The target is the nucleoside triphosphatase YtkD from Brockia lithotrophica: MYPHTFSDRLGNRIELVWEESGKGLPPEAPTDVLVVPQLGRGLVFTRHRTRGIELPGGKIHPGEPPLLAAAREAYEEAGISFRALRRIGAYRIRAPEGTLLHVKIVFWGEVDALLPFPAASDGLEALVYPEPPSPPLPVPPFSPYLGDDLYAHILTYGRKKGWLPP

Our starting binder is a nanobody, numbered sequentially along its chain: EVQLVESGGGLVQPGGSLRLSCAASGSDISKNIMAWYRQAPGKGRELVAGIGGGSNTGYADSVKGRFTISRDNAKNTLYLQMNSLRPEDTAVYYCAFFYEDPGEGITYVYWGQGTLVTVSS

Folding the sequences together gives this model.
């Protein structure tokens, strides 16, 4: 079970590993989180004001555990309250010259409720897809930064775990 | 069913003190991660302070030395003692409880409804 490696639109290298791969998560300190919010058979996305439709995520605050950051970001961006969260993997983003830019921890969340948006939530909304949209994702309305390869790996993982229907 | 009820918010002058409480029911808080978050008008929600299962604590830089997180396991209650309050501490403060199932890496997440703190002359 080797890491999955692919490129983003800027030529950066994405190095994805699932927690149960036997390689363990990246040893580097995490910088960001990405959250996969599942509601029923489908997924919940957020609309970013300028980037488009994407999965919730963002920077981990100084001293903030990644688990807490995942819960916070999903609430702030889409009003999502989780019944449960699971850490499922991580990915590194490397510049073409090899510089490590980001380390993102990936969480799978079982959505409990969609709450009213916080007053500070600028232009973001929750977008419920009763079934996960299939890659390739049209741009627009989807964010060009939600890479089709990353999203496809996430869907494959959820189906392998039996969380999403085939 | 887990419920969290925050209290202790209010209006206070700069330099004053408040103690926030988060009374938990439906689960024992004593070995789980709990945290206080806050959300100021026009801003995102930020972590203020956390307390881990081993009772280790952590604080945002903006509140270090002024705020103290603690819990009373007998009362199943989380506290935030806020001293030397400043106008920029004005926010709705939220309690969060992260219950780690002893099983296969599942964490259940609970939020309170928030309590307002206003620091103004």
């Amino acid at each position: 079970m080797y890491p999955h490696t692919f490129s983003d639109r800027l030529g950066n290298r994405i190095e994805l590993v699932w927690e149960e791969s036997g390689k363990g998560l990246p040893p580097e300190a995490p910088t960001d989180v990405l959250v996969v919010p599942q509601l029923g058979r489908g997924l919940v996305f957020t609309r970013h004001r300028t980037r488009g439709i994407e999965l919730p995520g963002g920077k981990i605050h100084p001293g903030e555990p990644p688990l807490l950051a995942a819960a916070r970001e999903a609430y702030e961006e889409a009003g999502i309250s989780f019944r449960a969260l699971r850490r499922i993997g991580a990915y590194r983003i490397r510049a073409p010259e090899g510089t490590l830019l980001h380390v993102k921890i990936v969480f799978w969340g079982e959505v409990d409720a969609l709450l009213p948006f916080p007053a500070a939530s600028d232009g973001l909304e929750a977008l419920v897809y009763p079934e996960p949209p299939s890659p390739p994702l049209p741009v627009p309305p989807f964010s060009p930064y939600l890479g089709d390869d990353l999203y496809a790996h996430i869907l494959t993982y959820g189906r392998k775990k039996g969380w999403l229907p085939p | 069913e887990v419920q969290l009820v925050e209290s202790g918010g209010g209006l206070v002058q700069p330099g004053g003190s408040l103690r926030l409480s988060c009374a938990a029911s439906g689960s024992d808080i004593s070995k789980n991660i709990m945290a206080w978050y806050r959300q100021a008008p026009g801003k995102g929600r930020e972590l203020v302070a956390g307390i881990g299962g081993g009772s280790n604590t952590g604080y945002a830089d903006s509140v270090k030395g002024r705020f103290t997180i603690s819990r009373d396991n007998a009362k199943n209650t989380l506290y935030l003692q806020m001293n030397s309050l400043r106008p920029e501490d004005t926010a709705v403060y939220y309690c969060a409880f992260f219950y780690e199932d002893p099983g296969e890496g599942i964490t259940y997440v609970y939020w309170g409804q928030g309590t307002l703190v206003t620091v103004s002359s």

The site has three parts. A target helix offers the hydrophobic L67, L68 and A71, which the binder covers with I33 and A35 from CDR1 and F98 from CDR3. A target strand, S81 to R87, runs alongside CDR3. A target loop, H61 to P65, leads into the helix. All the structures and outcomes we discuss come from a model's predictions, not from measurements. Each variant is built on the best design so far, which we call the template, and compared with it.

## Variant 1

We begin with F98W/Y108K, which ranks lower. In the template, F98 rests on the target helix and Y108 on target A84. The variant cannot be placed reliably, so we can only suspect the larger ring or the new charge.

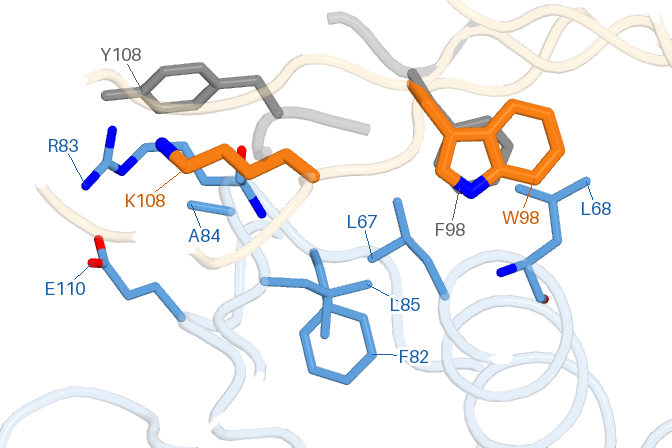
F98W/Y108K is overlaid on the template's pose near target L67, L68 and A84, with old side chains gray, new ones orange and target residues blue. Only one of the repeated predictions is pictured each time, with dashes for its possible hydrogen bonds; only those that persist from model to model count as bonds in the text.

## Variant 2

F98Y/I106N/Y108L/V109L reduces predicted binding. It adds a hydroxyl to the ring facing the helix and replaces side chains lying against target R86, A84 and L85. No dependable structure emerges to tell us which mutation matters.

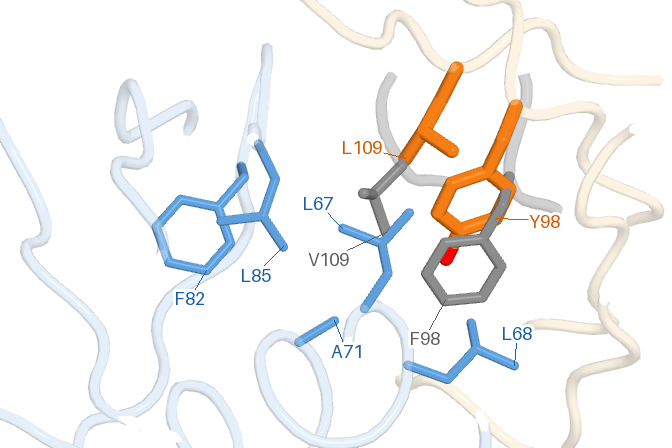
F98Y and V109L appear with target L67, L68, F82 and L85.

## Variant 3

G105R/Y108V ranks worse. A CDR3 glycine that grazes target L85 and R86 becomes long and charged, while the ring on target A84 disappears. Either could hurt, but the binding geometry is uncertain.

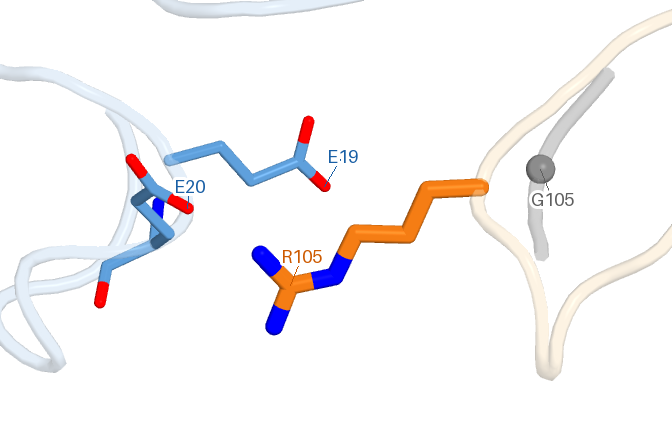
G105R is shown with target E19 and E20.

## Variant 4

With G105F/I106L, predicted binding is reduced. The template's I106 leans on target R86. Reshaping it beside a bulky new ring may disturb CDR3, though the model gives no trustworthy new contacts.

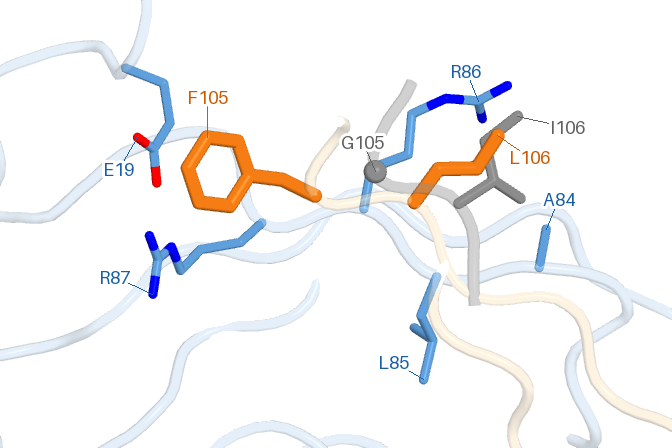
G105F/I106L appears with target A84 to R87.

## Variant 5

A35Y/Y108D ranks lower, and its placement is unresolved. The small A35 sits against target L68, where tyrosine may not fit. Aspartate also seems a poor substitute for a ring covering target A84.

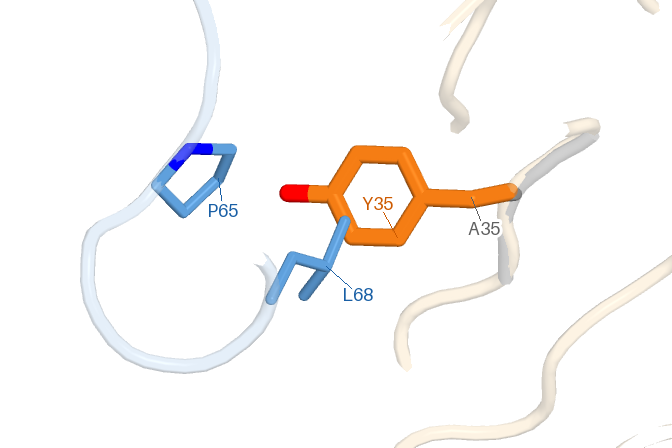
A35Y is overlaid on the template's pose by target P65 and L68.

## Variant 6

Predicted binding is reduced for I33E/G105S/T107L/V109I. Originally, I33 touches target L68, and T107 touches target L67. A charge next to those leucines could be costly, but without a credible complex that remains a guess.

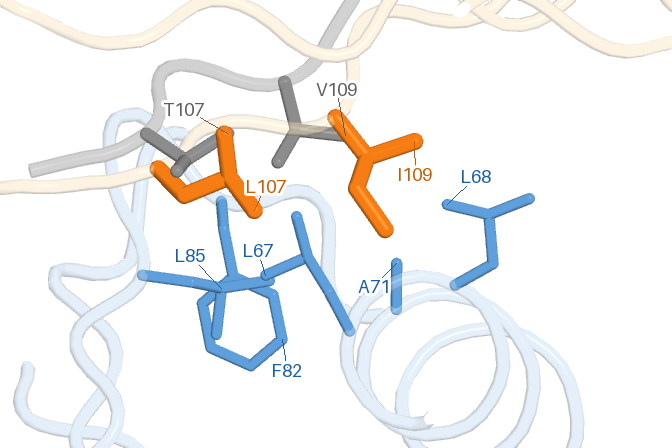
T107L and V109I are overlaid on the template's pose near target L67, F82 and L85.

## Variant 7

A35N/G105I/I106F/V109I ranks worse, so the starting design remains our template. The mutations put a polar group where alanine meets target L68 and add bulk along the target strand. The model settles on no clear arrangement.

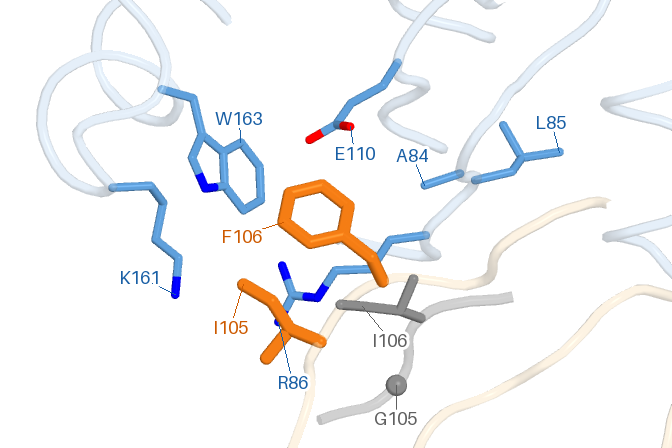
G105I and I106F appear with target A84, L85 and R86.

## Variant 8

G58Y/T107N ranks far higher and becomes the template. G58, in CDR2, has no steady contact, whereas Y58 hydrogen-bonds to target H61 and lies against both it and target E64. N107 preserves threonine's packing on target L67 and backbone hydrogen bond to target L85. Nearby, V109 gains contact with target F82. The tyrosine's reach to the loop is the likelier explanation, although the two mutations are not tested separately.

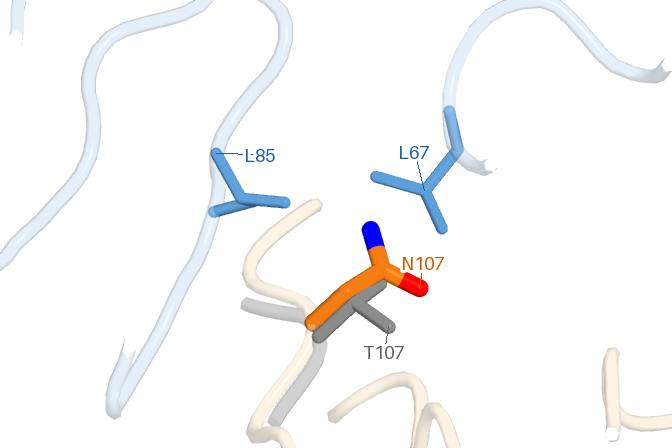
T107N is shown with target L67 and L85.

## Variant 9

Y58H/Y108P greatly reduces predicted binding. Histidine keeps tyrosine's contacts with target H61 and E64, but P108 only brushes target R83 and A84. Proline gives up the ring's packing and restricts the backbone, which may distort CDR3 along the strand. The smaller ring at 58 could also contribute.

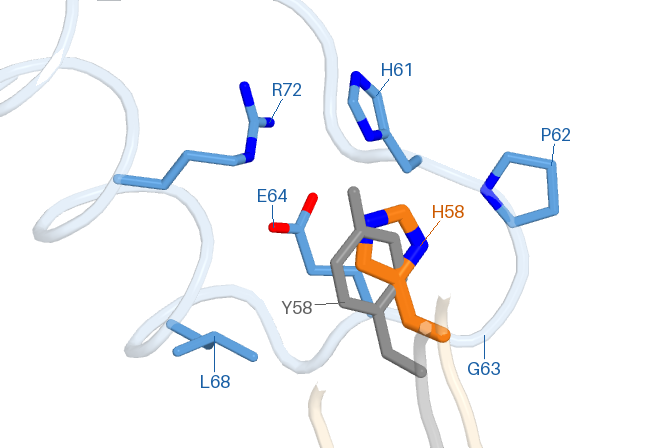
Y58H appears with target H61 to E64.

## Variant 10

I33T/F98W/E104R/V109Y ranks far worse. W98 loses phenylalanine's contact with target L68, although T33 picks that residue up. R104 loses glutamate's faint contact with target R86, possibly through charge repulsion. Y109 retains the template's backbone hydrogen bond to target R83 but not its packing on target F82 and R83. Framework R45 also leaves target Y75, so the losses are widely spread.

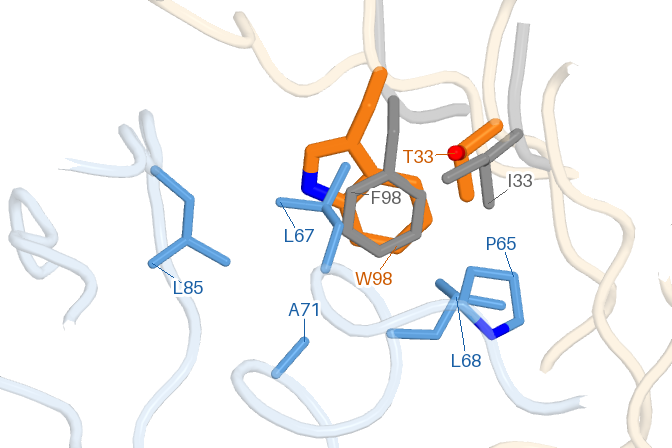
F98W and I33T appear with target P65, L67, L68 and A71.

## Variant 11

For Y58S/Y108S, predicted binding is sharply reduced. The serines hydrogen-bond to the target backbone at G63 and R83, but the tyrosines' contacts with target H61, E64 and A84 vanish. Apparently these new bonds cannot replace what two broad rings provide.

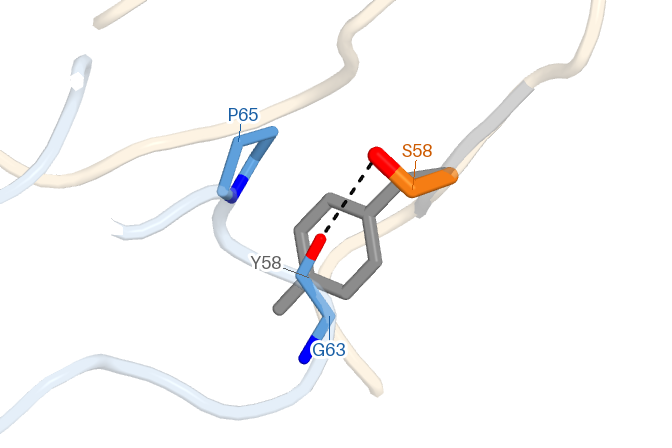
Y58S is shown near target G63 and P65, with the old binder laid onto the new pose.

## Variant 12

G105M/V109Y ranks much lower, with no reliable placement. V109 nestles against target F82 and R83, and tyrosine may fit poorly there. Methionine could equally remove flexibility that glycine gives the loop.

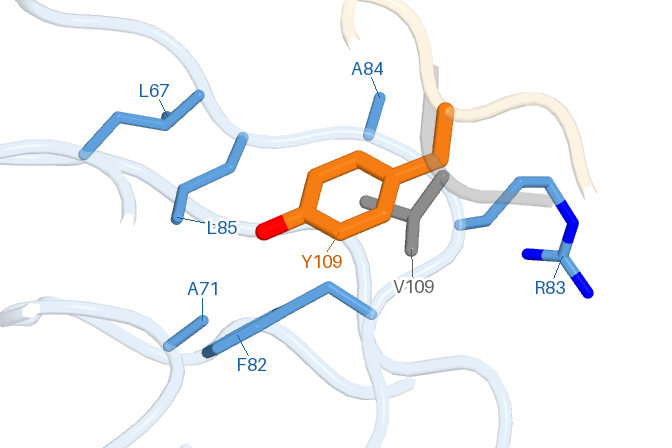
V109Y appears with target A71 and F82 to L85.

## Variant 13

T57S/V109I greatly improves predicted binding, and both mutations carry forward. Position 57, in CDR2, just skims target G63 before and after. I109 keeps the contact with target F82 and the backbone bond to target R83, while its packing shifts from target R83 to L85. One extra carbon plausibly fills this hydrophobic spot better. V109I also appears in variants 6 and 7, where its companions or the older template may mask a benefit.

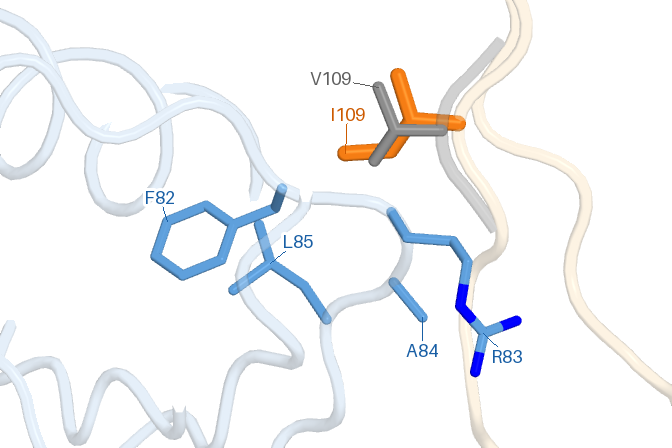
V109I is shown with target F82 to L85.

## Variant 14

K31D/G52D/Y99D/P102E ranks higher, giving us a new template. None of these positions contacts the target steadily beforehand, and afterward only D52 grazes target P65. Direct contacts therefore explain little. A more negative binder might suit the arginines around this site, but that is an inference.

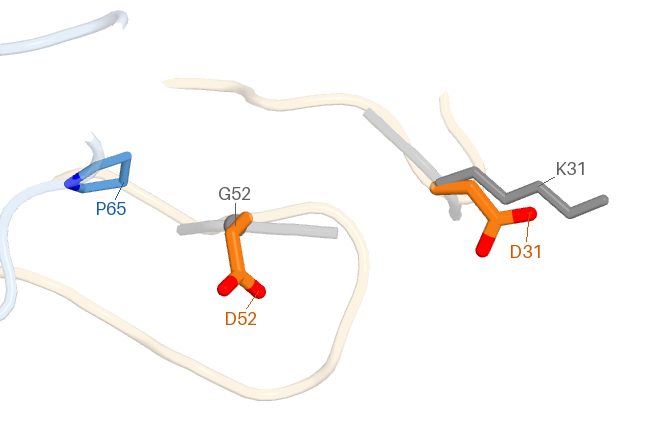
G52D and K31D appear with target P65.

## Variant 15

F98Y/D99Y/G105N/N107T ranks lower. Y98 and T107 keep their predecessors' contacts, and N105 adds a hydrogen bond to the backbone of target R87. Elsewhere, A35 loses target L68 while framework L47 gains target R72. The cause is unclear: candidates include a hydroxyl on the hydrophobic helix and the lost negative charge.

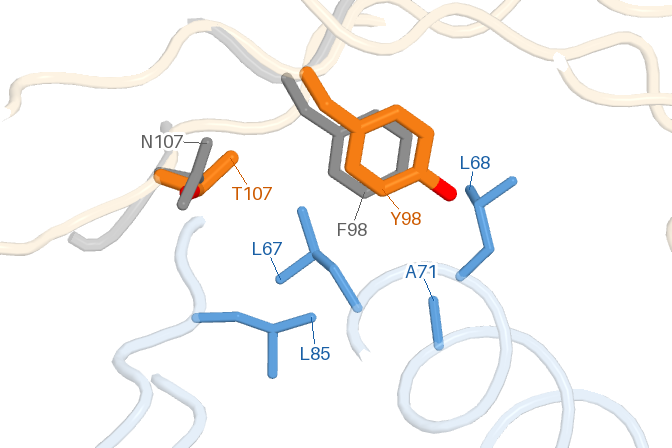
N107T and F98Y appear with target L67, L68, A71 and L85.

## Variant 16

Predicted binding is strongly reduced by I33W/I109F. W33 trades target L67 for P65, and A35 loses target L68. F109 keeps isoleucine's partners and adds target A71 and R83. Touching more residues need not mean fitting better, and these rings may push their neighbors out of position.

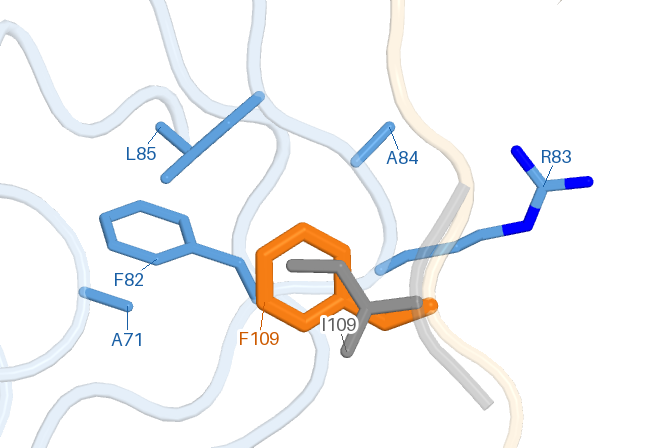
I109F is shown with target A71, F82, R83 and L85.

## Variant 17

F98A/E104D/G105H/I106L ranks far lower. Along the strand, faint contacts become firm: D104 forms a salt bridge with target R86, and H105 hydrogen-bonds to target R87. But A98 gives up nearly all of phenylalanine's contact with the helix, L106 loses target A84, and framework L47 loses target L68. The lost hydrophobic packing probably outweighs the polar gains.

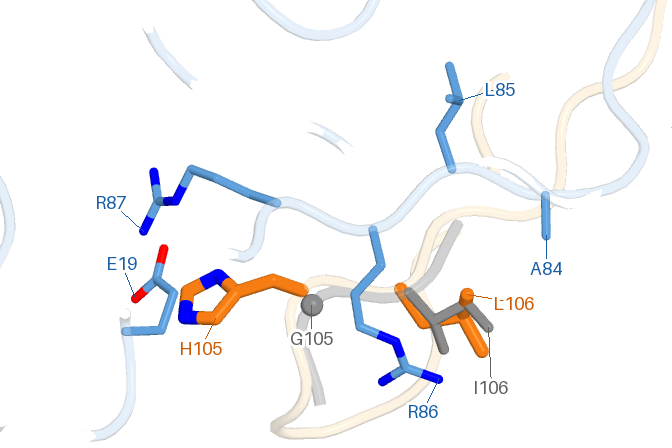
G105H and I106L appear with target A84 to R87.

## Variant 18

A35K/G50T/Y58Q/G105A ranks much worse, and the model cannot position it with confidence. A35 and G50 both face target L68, so larger, polar replacements may crowd that leucine. Glutamine also removes the ring covering target H61, G63 and E64.

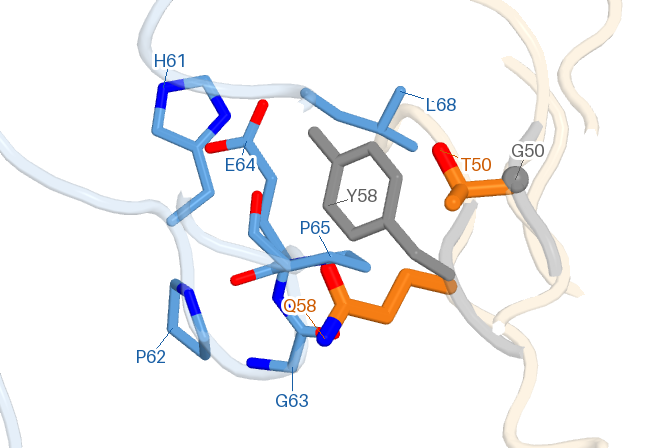
Y58Q and G50T are overlaid on the template's pose near target H61, E64 and L68.

## The resulting design

The best design is variant 14, which ranks far higher than the start and carries K31D/G52D/T57S/G58Y/Y99D/P102E/T107N/V109I. Its interface is predicted with confidence.

Here is its sequence: EVQLVESGGGLVQPGGSLRLSCAASGSDISDNIMAWYRQAPGKGRELVAGIDGGSNSYYADSVKGRFTISRDNAKNTLYLQMNSLRPEDTAVYYCAFFDEDEGEGINYIYWGQGTLVTVSS

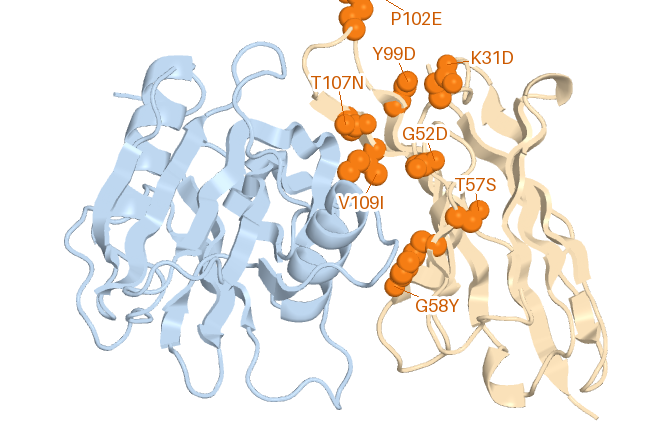
The whole complex shows the target in pale blue, the binder in pale orange and side chains changed from the start as orange spheres.

So what does this target want? On its helix, the predictions favor closely fitted hydrophobic side chains: binder F98 over target L67, L68 and A71, supported by binder I33, L47 and a small A35. Framework R45 adds a hold on target Y75. At the loop, they favor tyrosine at binder position 58, which both packs and hydrogen-bonds with target H61.

Along the strand, they favor backbone pairing from binder N107 and I109 to target L85 and R83. The medium-sized, branched I109 fits against target F82 and L85, while binder I106 and Y108 cover target A84. Acidic residues around the binder's rim are favored as a group.

The predictions argue against rings at binder position 109, bulky or polar replacements at 33 and 35, and replacing Y58, F98, G105, I106 or Y108. Those warnings come from combined mutations, so each is tentative. Across them, variants that gain polar contacts while giving up aromatic packing rank worse.